Editing a minibinder against an acyl-CoA thioester hydrolase

The starting design was a 72-residue minibinder with helices flanking a run of strands, and it had no reliably predicted way of sitting on its target. That target was an acyl-CoA thioester hydrolase from Spirochaetota, or possibly one domain of it. All structures and binding effects described here were computed, not measured in a laboratory.

Target sequence: MKCSSFLTVRSYECDSYSHVNNAVYLNYLEFARMDYLNQIGFPYNDVVKAGYFLYVTHVDIHYKASAFLNDKIIIETTPVKLGAVSGTLHQIIRKEDGTVCAEADVTWASVKNGGIPAKLPKEFLVEGLKP

Starting binder sequence: SSPEARGILREMMREVVKRGVDDVVVMEEETEFKVYLVNAKRGEQLLVRLPKTQDNRELTEDLHREFDEYMQ

Each step edited the best design so far, called the parent sequence, and was compared with it. Edited positions always belong to the binder.

The first step was A40S, in a loop where the alanine had no contacts that could be trusted. The edit was predicted to be neutral. The added hydroxyl left the placement uncertain, and the parent sequence stayed.

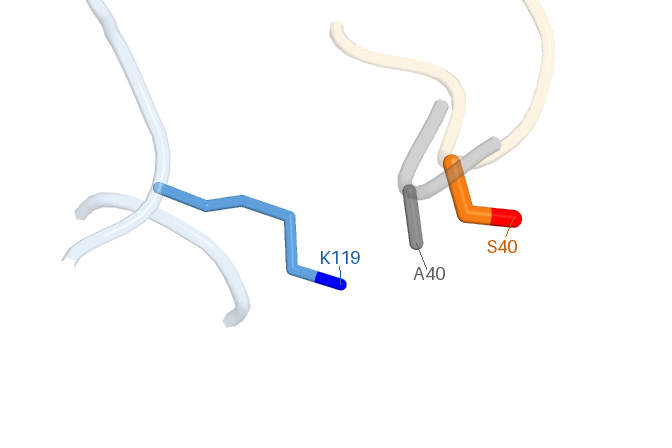
A40S near target K119, with the old side chain in gray, the new one in orange and target residues in blue. Dashes in these pictures mark polar contacts in a single prediction; the text goes by what most predictions agree on, which may be fewer bonds.

V26H/E28V changed two first-strand residues, neither with a known partner. This variant was expected to be a weaker binder and was dropped. It also lacked a dependable pose, so contacts could not explain the loss or assign it to either edit.

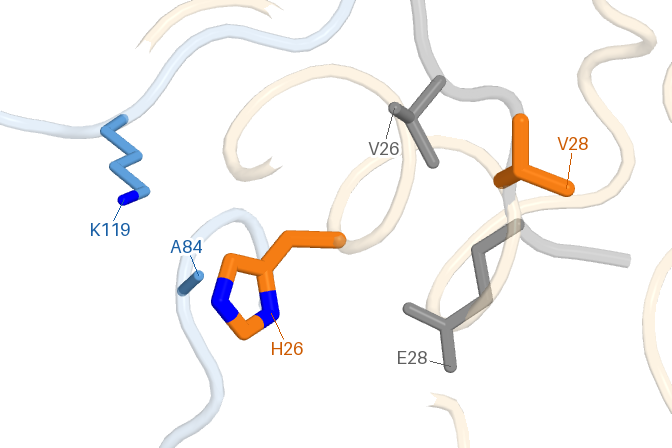
V26H/E28V near target A84 and K119, with the old binder laid onto the new pose.

D22E/E28D lengthened one acidic side chain and shortened another on the same strand, again without established contacts. The score was about level. Both charges were preserved, the pose remained unresolved, and the pair was not kept.

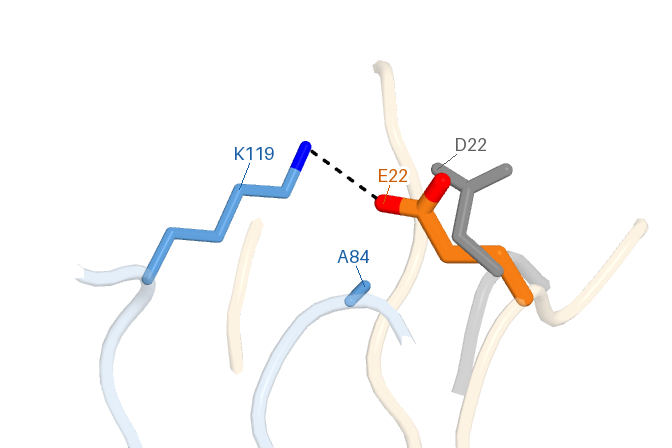
D22E with target A84 and K119.

Y36L replaced a second-strand tyrosine, whose partners were unknown, with a smaller, nonaromatic side chain. It was predicted to weaken binding and was discarded. The ring may have been useful, but no credible pose showed how.

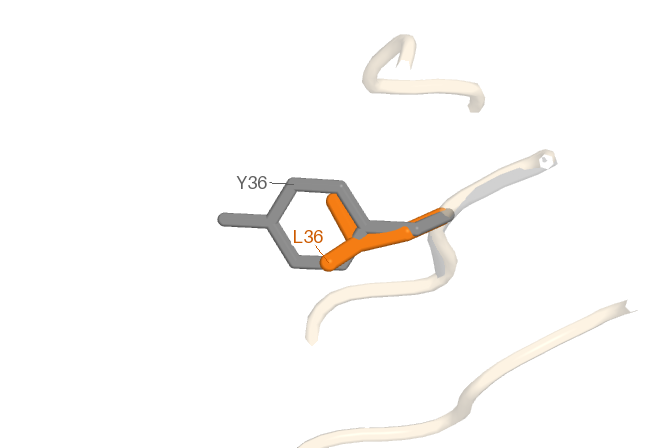
Y36L, with the old binder laid onto the new pose and no target residue close enough to draw.

V38I/D68E enlarged one residue in the second strand and one in the second helix, neither reliably placed against the target. Together they were predicted to be neutral. These conservative edits did not settle the binder and were left behind.

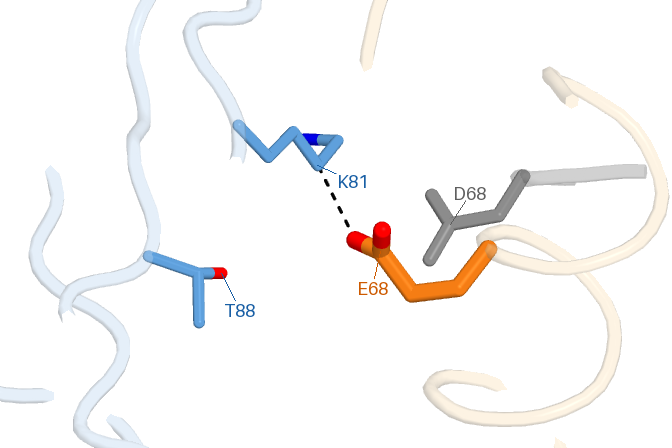
D68E with target K81 and T88.

E4K/Y36W reversed a charge in the first helix and enlarged the second-strand aromatic ring, both at positions still lacking defined contacts. The result was expected to be a stronger binder and became the parent sequence. A pose now emerged in which W36 lay against target I116 and P117, while K4 had no consistent partner. The broad indole plausibly covered this nonpolar patch well, which would fit the poorer result with leucine, though the two edits were never separated.

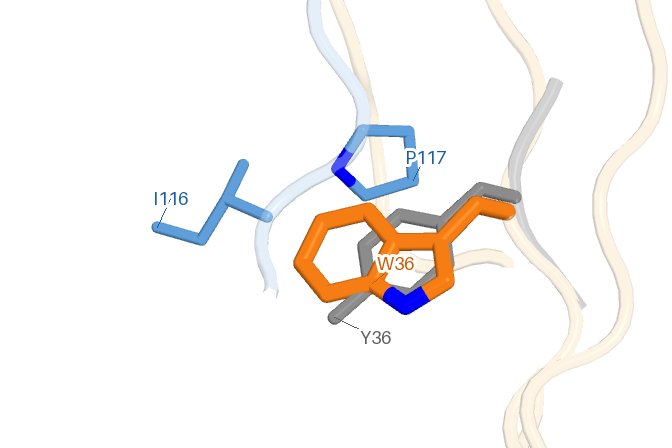
Y36W with target I116 and P117.

E44M removed a third-strand glutamate that rested against target I116. The variant was inferior by the score and was rejected. Its pose became uncertain, although methionine might seem a natural neighbor for isoleucine. The contacts did not explain this.

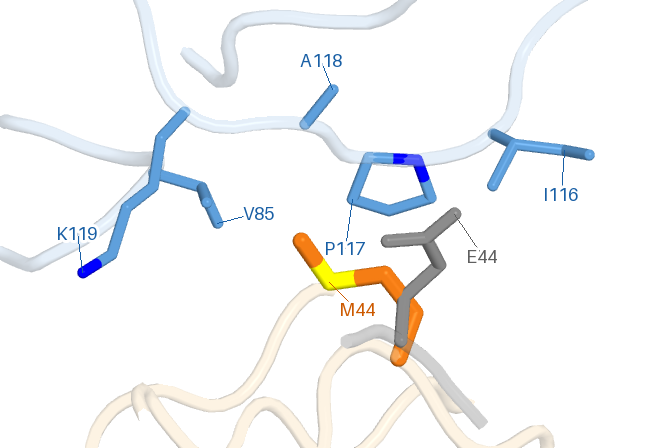
E44M with target V85, I116, P117, A118 and K119.

Next came D22E/D23P. Binder D22 only grazed target A84, whereas D23 nestled against G83, A84 and V85, hydrogen bonding to the backbone of A84, V85 and S86 and to the S86 side chain. The pair was predicted to be severely deleterious and was dropped. No dependable pose survived. Suspicion fell on the proline, which could not supply those bonds.

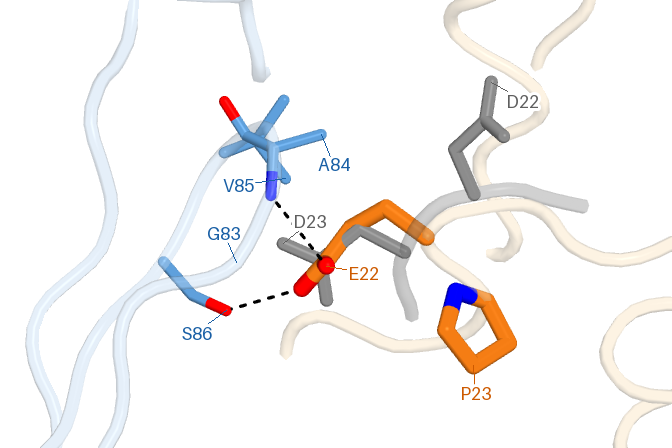
D22E/D23P with target G83, A84, V85 and S86.

A40S was then tried in the current parent sequence, where the alanine brushed target K119. Predicted binding was essentially unchanged. Serine made the same glancing contact, suggesting that either small residue fitted, and alanine stayed.

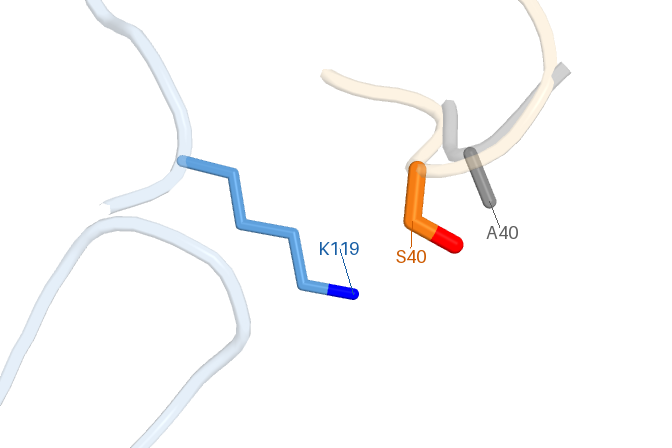
A40S with target K119.

V25L enlarged a first-strand valine that sat against target A109 and P117. This was predicted to weaken binding, so valine was retained. The variant could not be placed reliably. Leucine is also nonpolar, but it may have been too long for the space, and it favors strands less than valine does.

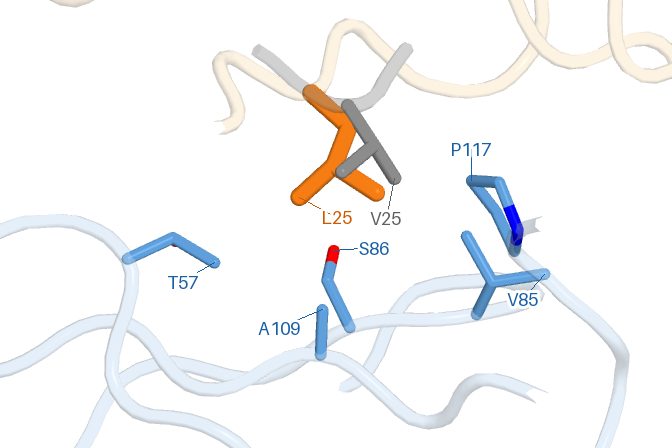
V25L with target T57, V85, S86, A109 and P117.

D23P alone replaced the aspartate bonded to target A84, V85 and S86. The variant was expected to be a far weaker binder and was discarded. The pose dissolved again, showing that this edit did not need D22E to do harm. A carboxylate can gather several backbone NH groups from a loop, so losing it was a likely cause, although proline could also have distorted the binder's strand.

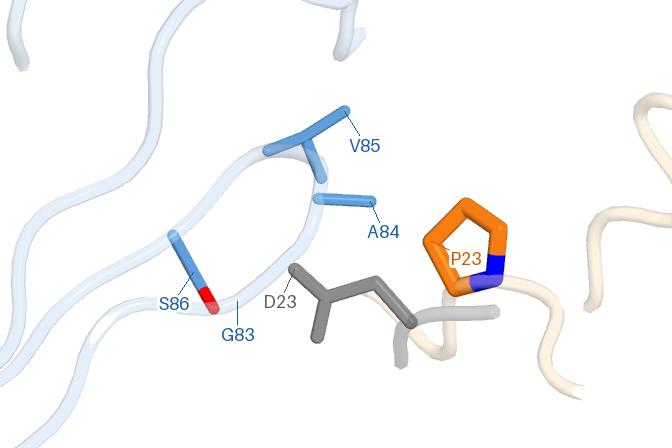
D23P with target G83, A84, V85 and S86, the variant laid onto the earlier design's pose.

E61R reversed the charge of a second-helix residue that leaned on target H58. The edit was predicted to be neutral and was not adopted. Arginine found no lasting partner, suggesting that the original contact contributed little.

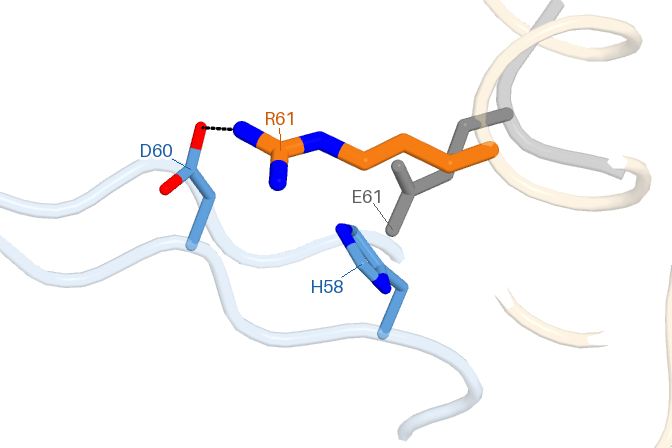
E61R with target H58 and D60.

D68S removed a second-helix aspartate that packed against target K81 and formed a salt bridge with it. The variant was superior by the score and became the parent sequence. Serine kept only light contact with K81. Elsewhere, binder E61 exchanged its packing on target H58 for a hydrogen bond, and binder H64 met target H58 and T107. These shifts along the helix may have offset the lost charge pair.

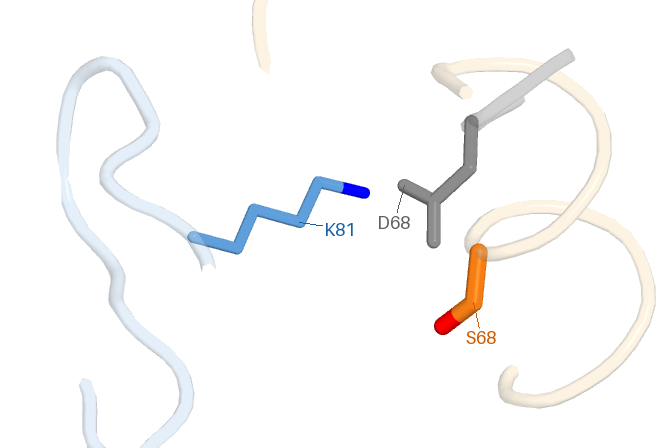
D68S with target K81.

V26T put a hydroxyl on a first-strand residue that had only skimmed target T57. It was predicted to strengthen binding and was carried forward. T26 hydrogen bonded to target H58. Meanwhile, binder M27 moved from target V111 to P117, and binder E44 lost contact with P117. Threonine probably helped by adding a polar bond while keeping valine's compact, branched shape.

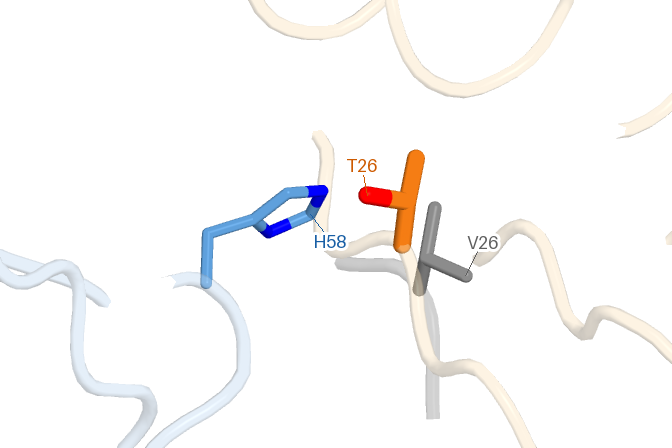
V26T with target H58.

V25N made the valine against target A109 and P117 polar. The edit was predicted to be strongly deleterious and was rejected. The binder took a different pose, with no stable contact for N25. An amide was probably a poor match for this nonpolar spot, which, given the leucine result, seemed to demand both the right size and the right chemistry.

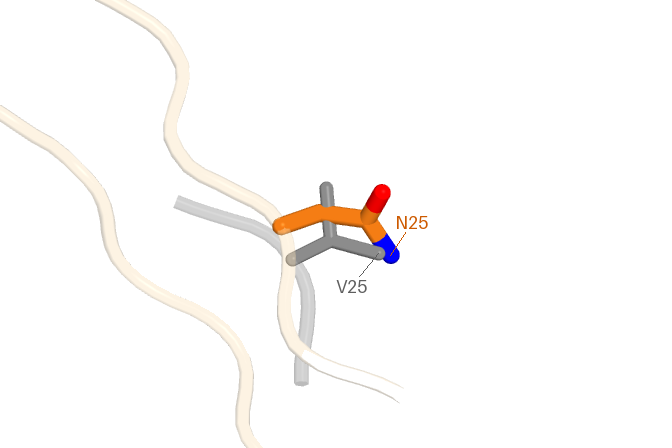
V25N, with the old binder laid onto the new pose and no target residue close enough to draw.

S68D restored aspartate where the serine, in the current parent sequence, made a backbone hydrogen bond with target K81. The variant was expected to be a stronger binder and was kept. The salt bridge returned and binder Q45 gained contact with target I116, while binder H64 left target H58 and T107. Both removing and restoring D68 had thus been favored. The intervening V26T may have changed what suited the helix, but the contacts did not settle the matter.

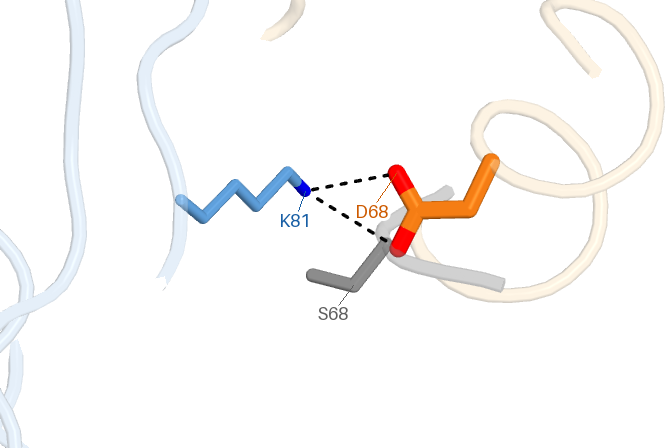
S68D with target K81.

This was the best design overall. It differed from the start by E4K/V26T/Y36W, was far superior by the score, and had a confidently predicted interface.

Final binder sequence: SSPKARGILREMMREVVKRGVDDVVTMEEETEFKVWLVNAKRGEQLLVRLPKTQDNRELTEDLHREFDEYMQ

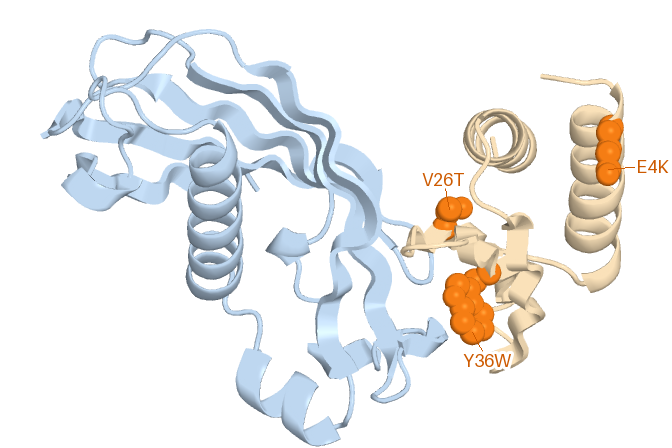
The whole final complex, with the target in pale blue, the binder in pale orange and side chains that differ from the start as orange spheres.

The predictions favored a binder that paired a polar anchor with a nonpolar strand face. The anchor was aspartate at binder position 23, hydrogen bonded to target A84, V85 and S86. The nonpolar face gathered around target P117, which was touched by binder V25, M27, W36 and V38. These also reached target A109, Y55, I116 and V85, respectively. Position 25 did best with a small, branched hydrophobic residue, and position 36 with a large aromatic one, though tryptophan arrived together with E4K. Positions 27 and 38 were less well explored.

Around that core, binder Q45 rested on target I116, and a small residue at 40 sufficed beside target K119. Threonine was favored at 26, although its bond to target H58 was not among the final contacts. Aspartate at 68 paired with target K81, with a benefit that seemed to depend on context. Above all, the predictions argued against proline at 23 and asparagine at 25, and also against leucine at 25 or 36, methionine at 44 and the V26H/E28V pair.